# Reshaping a Minibinder for a Bacterial VOC Domain Protein

The surface covered by this binder is largely hydrophobic, built from strands, neighbouring helices and loops that contribute prolines, glycines and an aspartate. It belongs to a bacterial VOC domain-containing protein, and the binder is a three-helix design of 73 residues.

Target sequence: MSRIQLALNVSNIDESVEFYTKLFGVEPAKRRPGYANFAIAQPPLKLVLIENAPAAGGLNHLGVEVETSAEVSIASERLEQLDLKIKPENQVTCCYALQDKVWVHDSDGVPWEIYTVLADAQIQDKAELKTSDCDCKSIVG

Starting binder sequence: SNPPATPEEKREFARMMREFLRRIVRILRSSERARRRARELWERVSRAALEFAAGRSSFRALARELRRALREA

Here is the predicted structure of the unmutated complex.
Amino acid sequence: MSRIQLALNVSNIDESVEFYTKLFGVEPAKRRPGYANFAIAQPPLKLVLIENAPAAGGLNHLGVEVETSAEVSIASERLEQLDLKIKPENQVTCCYALQDKVWVHDSDGVPWEIYTVLADAQIQDKAELKTSDCDCKSIVG
Amino acid sequence: SNPPATPEEKREFARMMREFLRRIVRILRSSERARRRARELWERVSRAALEFAAGRSSFRALARELRRALREA
């Protein structure tokens, strides 16, 4: 089952985690320095919080989390057939997770990722981040 | 193509989404009829985002649907 991803820039990750934990009544599914996410069932949502004070309060990006790498590939092919410029990133570590994904900008210039999580990661590989469009680059510790 | 979404548009979208989430979560904790409506409202916004994955939508289309759904929540 697919669910939408909402990625928000926040000024203080700890304060934002406190707020959303109270709002959803669940702990974050992942929490790292400057980063957290909530995997919410009701409503179905992957909420991503990225500490980025200059852009705080705004949308970082949108996305769709899918269940399999095959679904990522199908989406990539479809978007490419529509003449959208895509950037596939396979088995990359982004935001402390090994992922298959495709990046695409919509007609309003907003970045979207269609992705699946393959495994959890505790640290980020800086070299890998330099070659990807991962939005968590500023939080690699 | 359209002009790029501005920082102000992105902040307004995030603000609307935060308010929508607050309302949806509150409704999901109430009666069964209200919960069914909250799920329907959320599904409308989610479907608008899924239309982008199908290549048929954009951020501003999603923002318009969110604004409509928020008024109903």
């Amino acid at each position: 089952m697919s669910r939408i991803q909402l990625a928000l820039n926040v000024s203080n990750i700890d304060e934002s985690v406190e707020f959303y934990t109270k709002l959803f009544g669940v702990e974050p599914a992942k929490r790292r320095p400057g980063y957290a996410n909530f995997a919410i069932a009701q409503p179905p949502l992957k909420l991503v919080l990225i500490e980025n004070a200059p852009a705080a309060g705004g949308l970082n990006h949108l996305g769709v989390e899918v269940e399999t790498s095959a679904e990522v590939s199908i989406a990539s092919e479809r978007l490419e057939q529509l003449d959208l410029k895509i950037k596939p990133e396979n088995q990359v570590t982004c935001c402390y997770a090994l992922q298959d994904k495709v990046w695409v900008h919509d007609s309003d210039g907003v970045p979207w990722e269609i992705y699946t999580v393959l495994a959890d990661a505790q640290i980020q590989d800086k070299a890998e981040l330099k070659t990807s469009d991962c939005d968590c680059k500023s939080i690699v510790g | 193509s359209n002009p790029p979404a501005t920082p102000e548009e992105k902040r307004e979208f995030a603000r609307m989404m935060r308010e929508f989430l607050r309302r949806i979560v509150r409704i999901l904790r109430s009666s069964e009829r209200a919960r069914r409506r909250a799920r329907e409202l959320w599904e409308r916004v989610s479907r608008a985002a899924l239309e982008f994955a199908a290549g048929r939508s954009s951020f501003r289309a999603l923002a318009r649907e969110l604004r409509r759904a928020l008024r109903e929540a």

All structures and binding effects described here are computed by a prediction model, and none is measured at the bench. Each step compares one binder substitution with the parent sequence, the best design so far, and only improvements carry forward.

## 1. Gly55→Asn

Problem: What does Gly55→Asn do in the loop after the binder's second helix?

Solution: It is predicted to be neutral. The glycine only grazes target Leu79 and Leu82, and asparagine finds no lasting partner. Some packing shifts elsewhere, but this position seems to contribute little directly, and Gly55 stays.

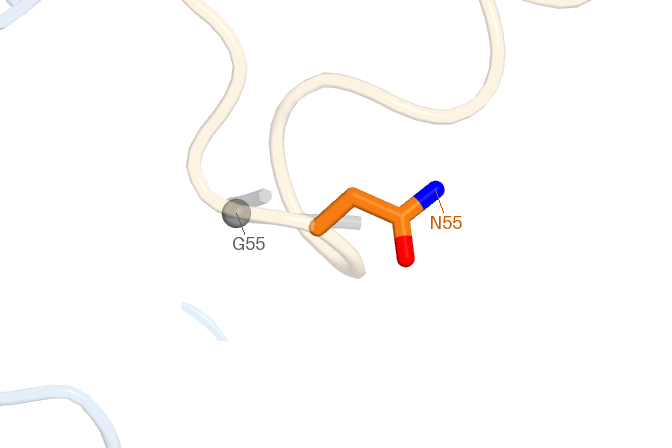
Gly55→Asn, with the old binder laid onto the new pose, shows the old residue in gray and the new in orange; target residues, blue in close-ups, are too distant to appear. The close-ups each come from a single predicted structure, whose polar contacts are dashed; the discussion ignores those that don't recur across predictions.

## 2. Phe52→Tyr

Problem: How does the second helix respond to the added hydroxyl of Phe52→Tyr?

Solution: The variant is a far poorer predicted binder. Phenylalanine rests against target Val104, Asp106 and Trp112. Tyrosine hydrogen-bonds to Asp106 but loses Val104, while binder Lys10 loses its backbone hydrogen bond and packing with target Leu59. Accommodating a longer, polar-tipped ring may cost more than the new bond returns.

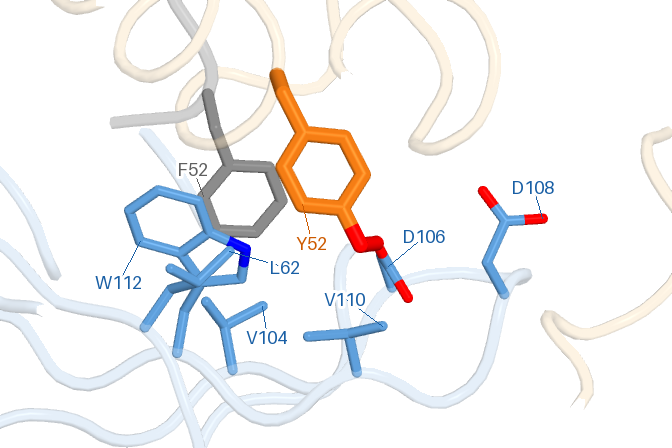
Phe52→Tyr is shown with target residues including Val104, Asp106 and Trp112.

## 3. Leu21→Phe

Problem: What happens when Leu21→Phe puts an aromatic ring in the first helix?

Solution: The substitution is predicted to be strongly deleterious. Leucine nestles against target Phe24 and Leu45, whereas the variant cannot be placed reliably on the target. Both side chains are hydrophobic, so the likely difficulty is the ring's size and rigid shape.

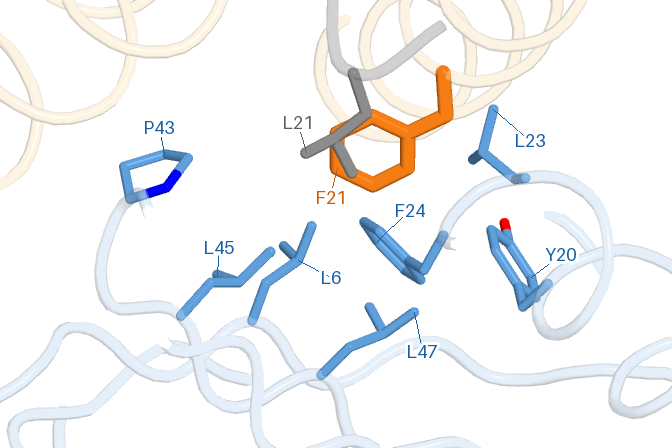
Leu21→Phe is shown among target residues including Leu23, Phe24, Pro43 and Leu45.

## 4. Ala49→Gln

Problem: How does Ala49→Gln, a longer and polar replacement in the second helix, fare?

Solution: Predicted binding falls sharply. Alanine's methyl group lies against target Trp112, and with glutamine the model finds no dependable binding arrangement. There may be too little room beside the tryptophan for an amide that also needs hydrogen-bond partners.

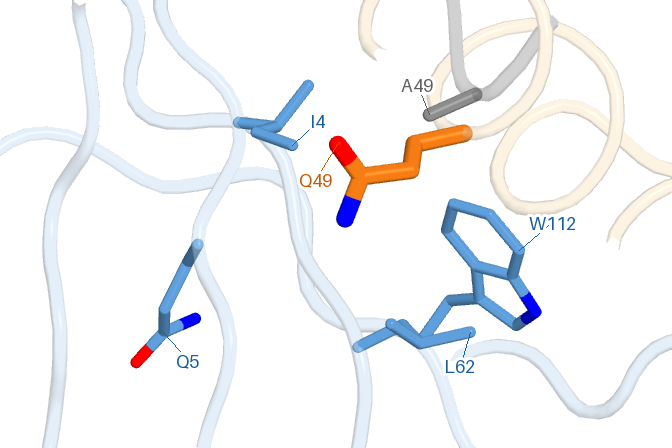
Ala49→Gln is laid onto the earlier pose beside target Ile4, Gln5, Leu62 and Trp112.

## 5. Val25→Ala

Problem: What follows from shortening a first-helix side chain with Val25→Ala?

Solution: The predicted effect is neutral, so valine stays. Alanine still touches both of valine's target partners, Leu23 and Phe24, while contacts elsewhere are both gained and lost. A small nonpolar group appears sufficient here.

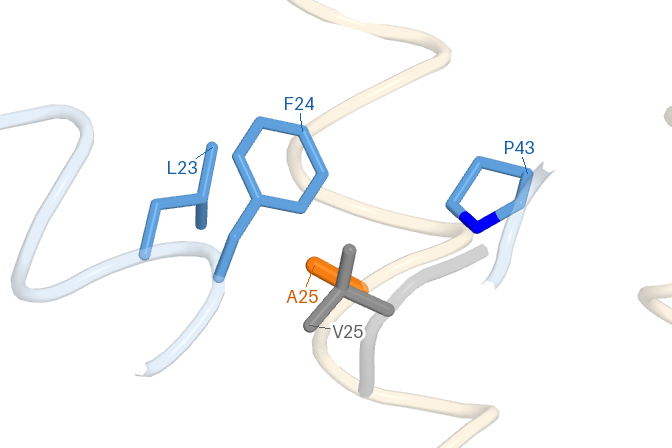
Val25→Ala is shown with target Leu23, Phe24 and Pro43.

## 6. Leu50→Asn

Problem: Does Leu50→Asn, swapping hydrocarbon for an amide in the second helix, change the prediction?

Solution: Predicted binding is about the same. Leucine's contact with target Val64 gives way to a hydrogen bond with target Ser2. One interaction plausibly compensates for the other, and the parent sequence keeps leucine.

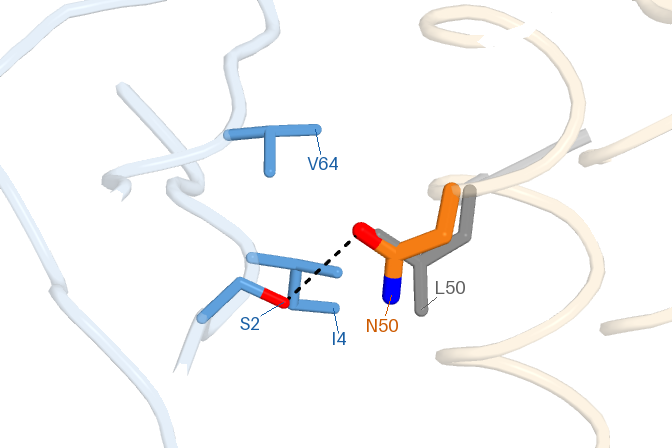
Leu50→Asn is shown with target Ser2, Ile4 and Val64.

## 7. Ser1→Val

Problem: What does Ser1→Val do at the binder's N terminus?

Solution: It gives a much poorer predicted binder. Neither residue holds a steady contact with the target. Elsewhere, binder Lys10 loses its backbone hydrogen bond to target Leu59, and binder Ser58 leaves target Asp106. These changes do not readily explain so large a drop.

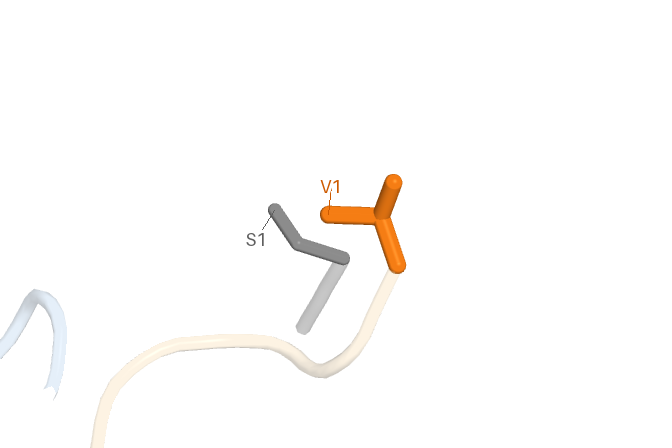
Ser1→Val is shown with the old binder laid onto the new pose and no target residue near enough to draw.

## 8. Ala54→Tyr

Problem: How does Ala54→Tyr fare at the end of the second helix?

Solution: It is predicted to be beneficial, and Tyr54 enters the parent sequence. Alanine scarcely reaches target Arg78 and Leu82, but tyrosine settles against Arg78. An aromatic ring suits arginine's long, flat-ended side chain, so the extra reach probably helps. Binder Ala49 also gains target Ile4, while binder Ser58 loses target Asp106.

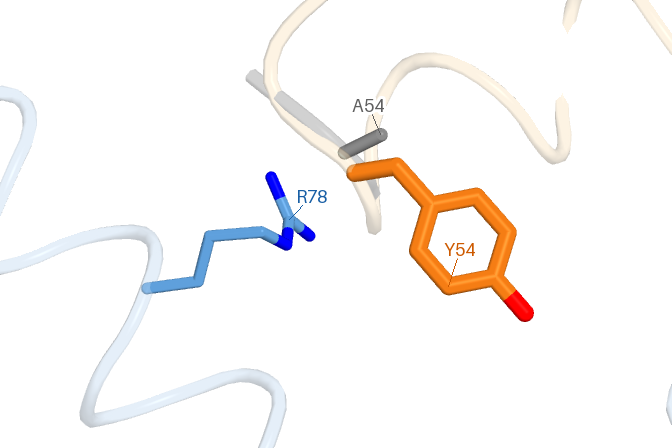
Ala54→Tyr is shown beside target Arg78.

## 9. Trp42→Ile

Problem: What happens when Trp42→Ile puts a smaller hydrophobic residue in the second helix?

Solution: The change is predicted to be severely deleterious. Tryptophan spans target Ile4, Pro43, Pro44 and Leu45 and hydrogen-bonds to the Pro44 backbone. Isoleucine offers neither that broad face nor a side-chain donor, which may be why the variant has no trustworthy modelled pose.

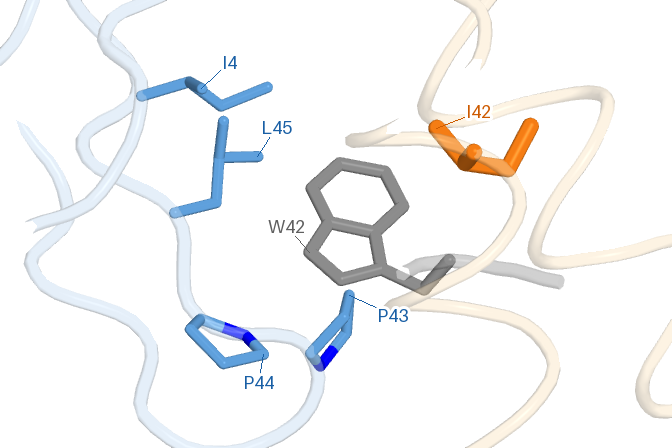
Trp42→Ile is laid onto the earlier pose with target Ile4, Pro43, Pro44 and Leu45.

## 10. Ala53→Arg

Problem: What is the effect of adding length and charge to the second helix with Ala53→Arg?

Solution: It is predicted to be neutral. Alanine lightly brushes target Val64, Ala75, Arg78 and Ile114, while arginine reaches target Ser2 for a hydrogen bond. Binder Ser58 regains target Asp106, but binder Leu62 loses target Trp112. The trades seem to cancel, and Ala53 remains.

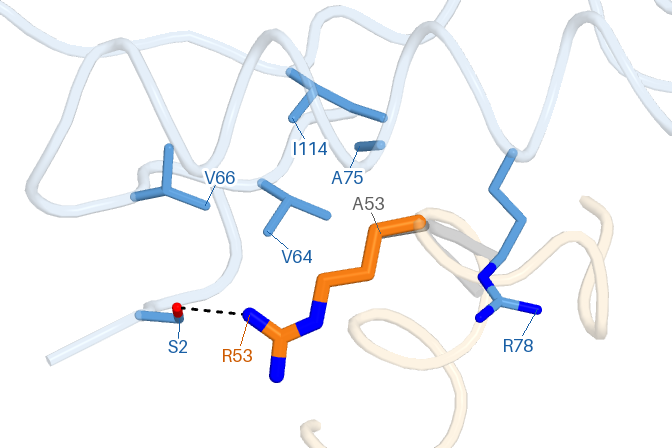
Ala53→Arg is shown with target residues including Ser2, Val64, Arg78 and Ile114.

## 11. Phe59→Lys

Problem: How does Phe59→Lys play out at the start of the third helix?

Solution: The result is a far poorer predicted binder. Phenylalanine lies against target Leu59 and Val110, and its backbone hydrogen-bonds to target Asp106. With lysine, the binder's placement becomes uncertain. A charged amine is probably a poor match for those nonpolar neighbours.

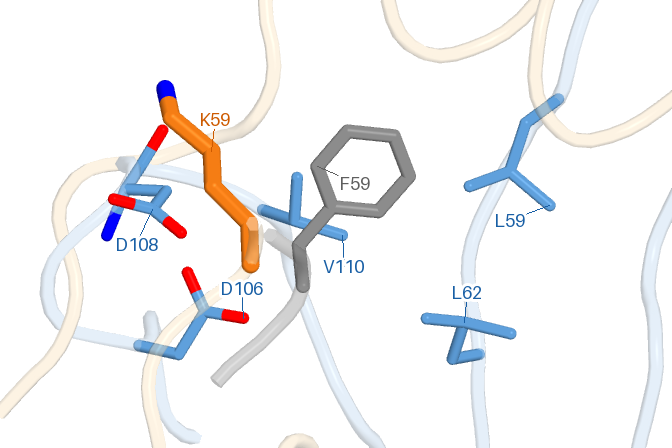
Phe59→Lys is laid onto the earlier pose with target Leu59, Leu62, Asp106, Asp108 and Val110.

## 12. Phe52→Val

Problem: What does removing the ring at binder position 52, with Phe52→Val, do?

Solution: It yields a better predicted binder, and Val52 joins Tyr54 in the parent sequence. Valine keeps target Asp106 and Trp112 but gives up Val104. Binder Ala14, Arg18 and Leu21 gain contacts with target Leu59, Leu8 and Pro43, respectively, although binder Lys10 and Phe59 lose backbone hydrogen bonds. Together with the tyrosine result, this suggests that less bulk here lets the binder sit more comfortably.

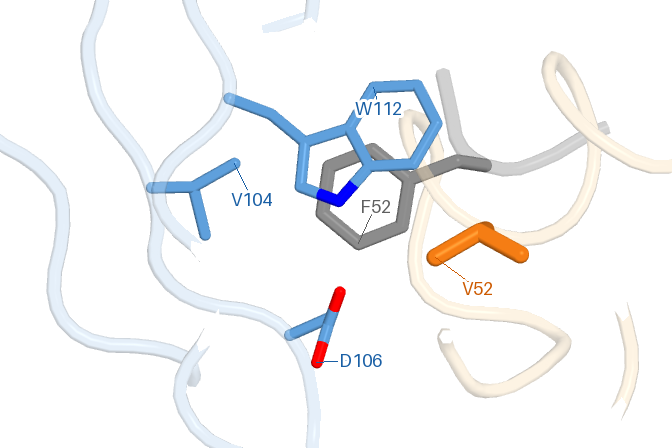
Phe52→Val is shown with target Val104, Asp106 and Trp112.

## 13. Ile27→Met

Problem: Does Ile27→Met, an unbranched replacement in the first helix, make a difference?

Solution: The substitution is predicted to be beneficial and is carried forward. Neither residue keeps in touch with the target, and binder Leu21 actually loses target Phe24 and Pro43, so the contacts do not explain the gain. Methionine's greater preference for helices is one possible cause.

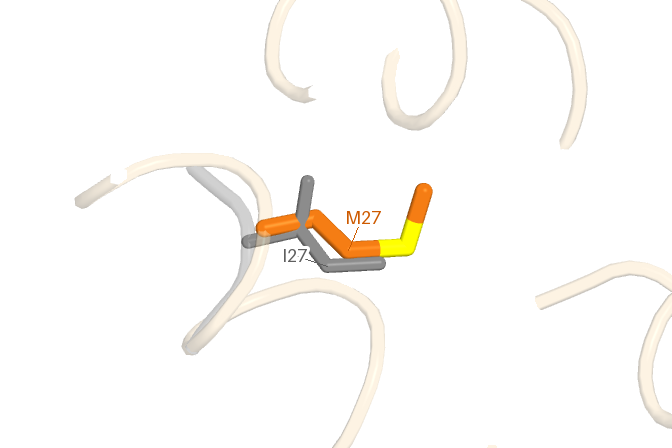
Ile27→Met is shown with no target residue close enough to draw.

## 14. Arg11→Ile

Problem: What comes of removing a charge early in the first helix with Arg11→Ile?

Solution: Predicted binding is essentially unchanged, and Arg11 stays. Both residues merely skim target Gly57 and Gly58. Those glycines have no side chains to engage, which may explain the indifference.

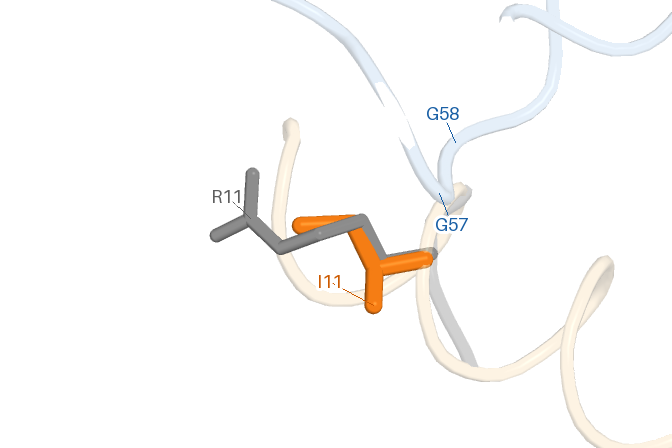
Arg11→Ile is shown near target Gly57 and Gly58.

## 15. Arg29→Tyr

Problem: How does Arg29→Tyr fare near the other end of that helix?

Solution: The model rates it as neutral, so arginine remains. Arginine hydrogen-bonds to the backbone of target Leu23, whereas tyrosine makes no persistent target contact. That bond appears dispensable.

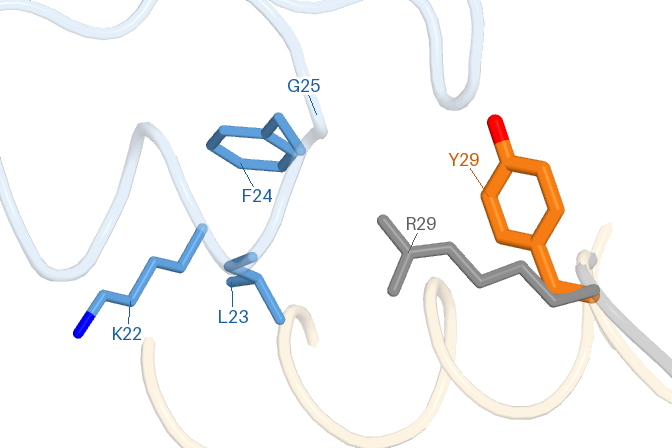
Arg29→Tyr is shown with target Lys22, Leu23, Phe24 and Gly25.

## 16. Ser57→Gln

Problem: What does Ser57→Gln do in the loop before the third helix?

Solution: The variant is a comparable predicted binder and is not kept. Either residue has only glancing contact with target Ser107. Binder Arg56 no longer sits near the like charge of target Arg78, and binder Arg29 gains a hydrogen bond to the target Phe24 backbone. Losing the contact between binder Ala53 and target Ile114 may offset both.

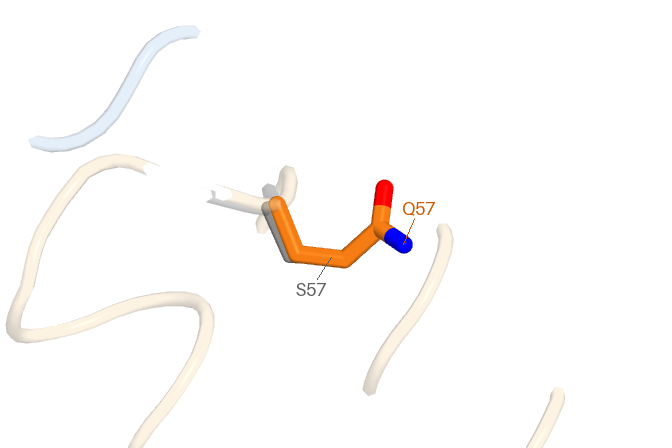
Ser57→Gln is shown with no target residue within drawing range.

## 17. Val25→Leu

Problem: What happens when Val25→Leu enlarges this first-helix side chain?

Solution: It is predicted to be neutral, and valine stays. Leucine retains target Leu23 and Phe24 and adds Pro43. Binder Leu21 recovers target Phe24 and Pro43, while binder Trp42 loses its packing against target Pro44. Given the alanine result, this site seems tolerant of nonpolar groups of different sizes.

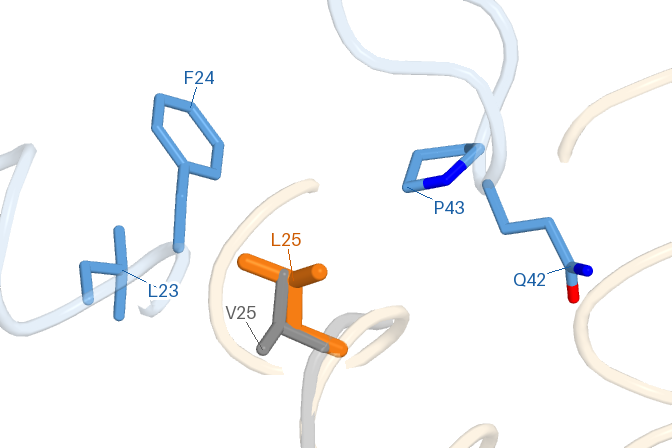
Val25→Leu is shown with target Leu23, Phe24, Gln42 and Pro43.

## What this target wants from a binder

The best design combines Ile27→Met + Phe52→Val + Ala54→Tyr. It is a far better predicted binder than the start, with a confidently modelled interface.

Final binder sequence: SNPPATPEEKREFARMMREFLRRIVRMLRSSERARRRARELWERVSRAALEVAYGRSSFRALARELRRALREA

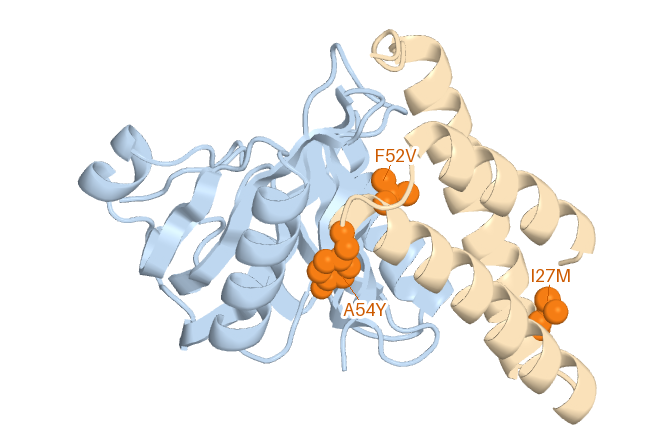
The final complex shows the target in pale blue and the binder in pale orange, with Ile27→Met + Phe52→Val + Ala54→Tyr as orange spheres.

The predictions favor well-fitted hydrophobic anchors: binder Leu21 against target Leu45, binder Trp42 across target Ile4 and Pro43 to Leu45, and binder Phe59 against target Leu59 and Val110. Beside target Trp112 they favor small nonpolar residues, the binder's Ala49 and Val52, while binder Tyr54 supplies the reach to meet target Ala75, Arg78 and Ile114. Binder Met27 is preferred without a steady target contact.

In the model, binder Asn2, Ala5 and Arg60 also make polar contacts with target Asp108, though no substitution tests them. Binder positions 11, 25, 29, 50, 53, 55 and 57 tolerate the replacements tried.

The predictions disfavor phenylalanine at binder position 21, isoleucine at 42, glutamine at 49, tyrosine at 52, lysine at 59 and, for unclear reasons, valine at 1. Overall, they reward matching side-chain size to this nonpolar surface more than adding a hydrogen bond.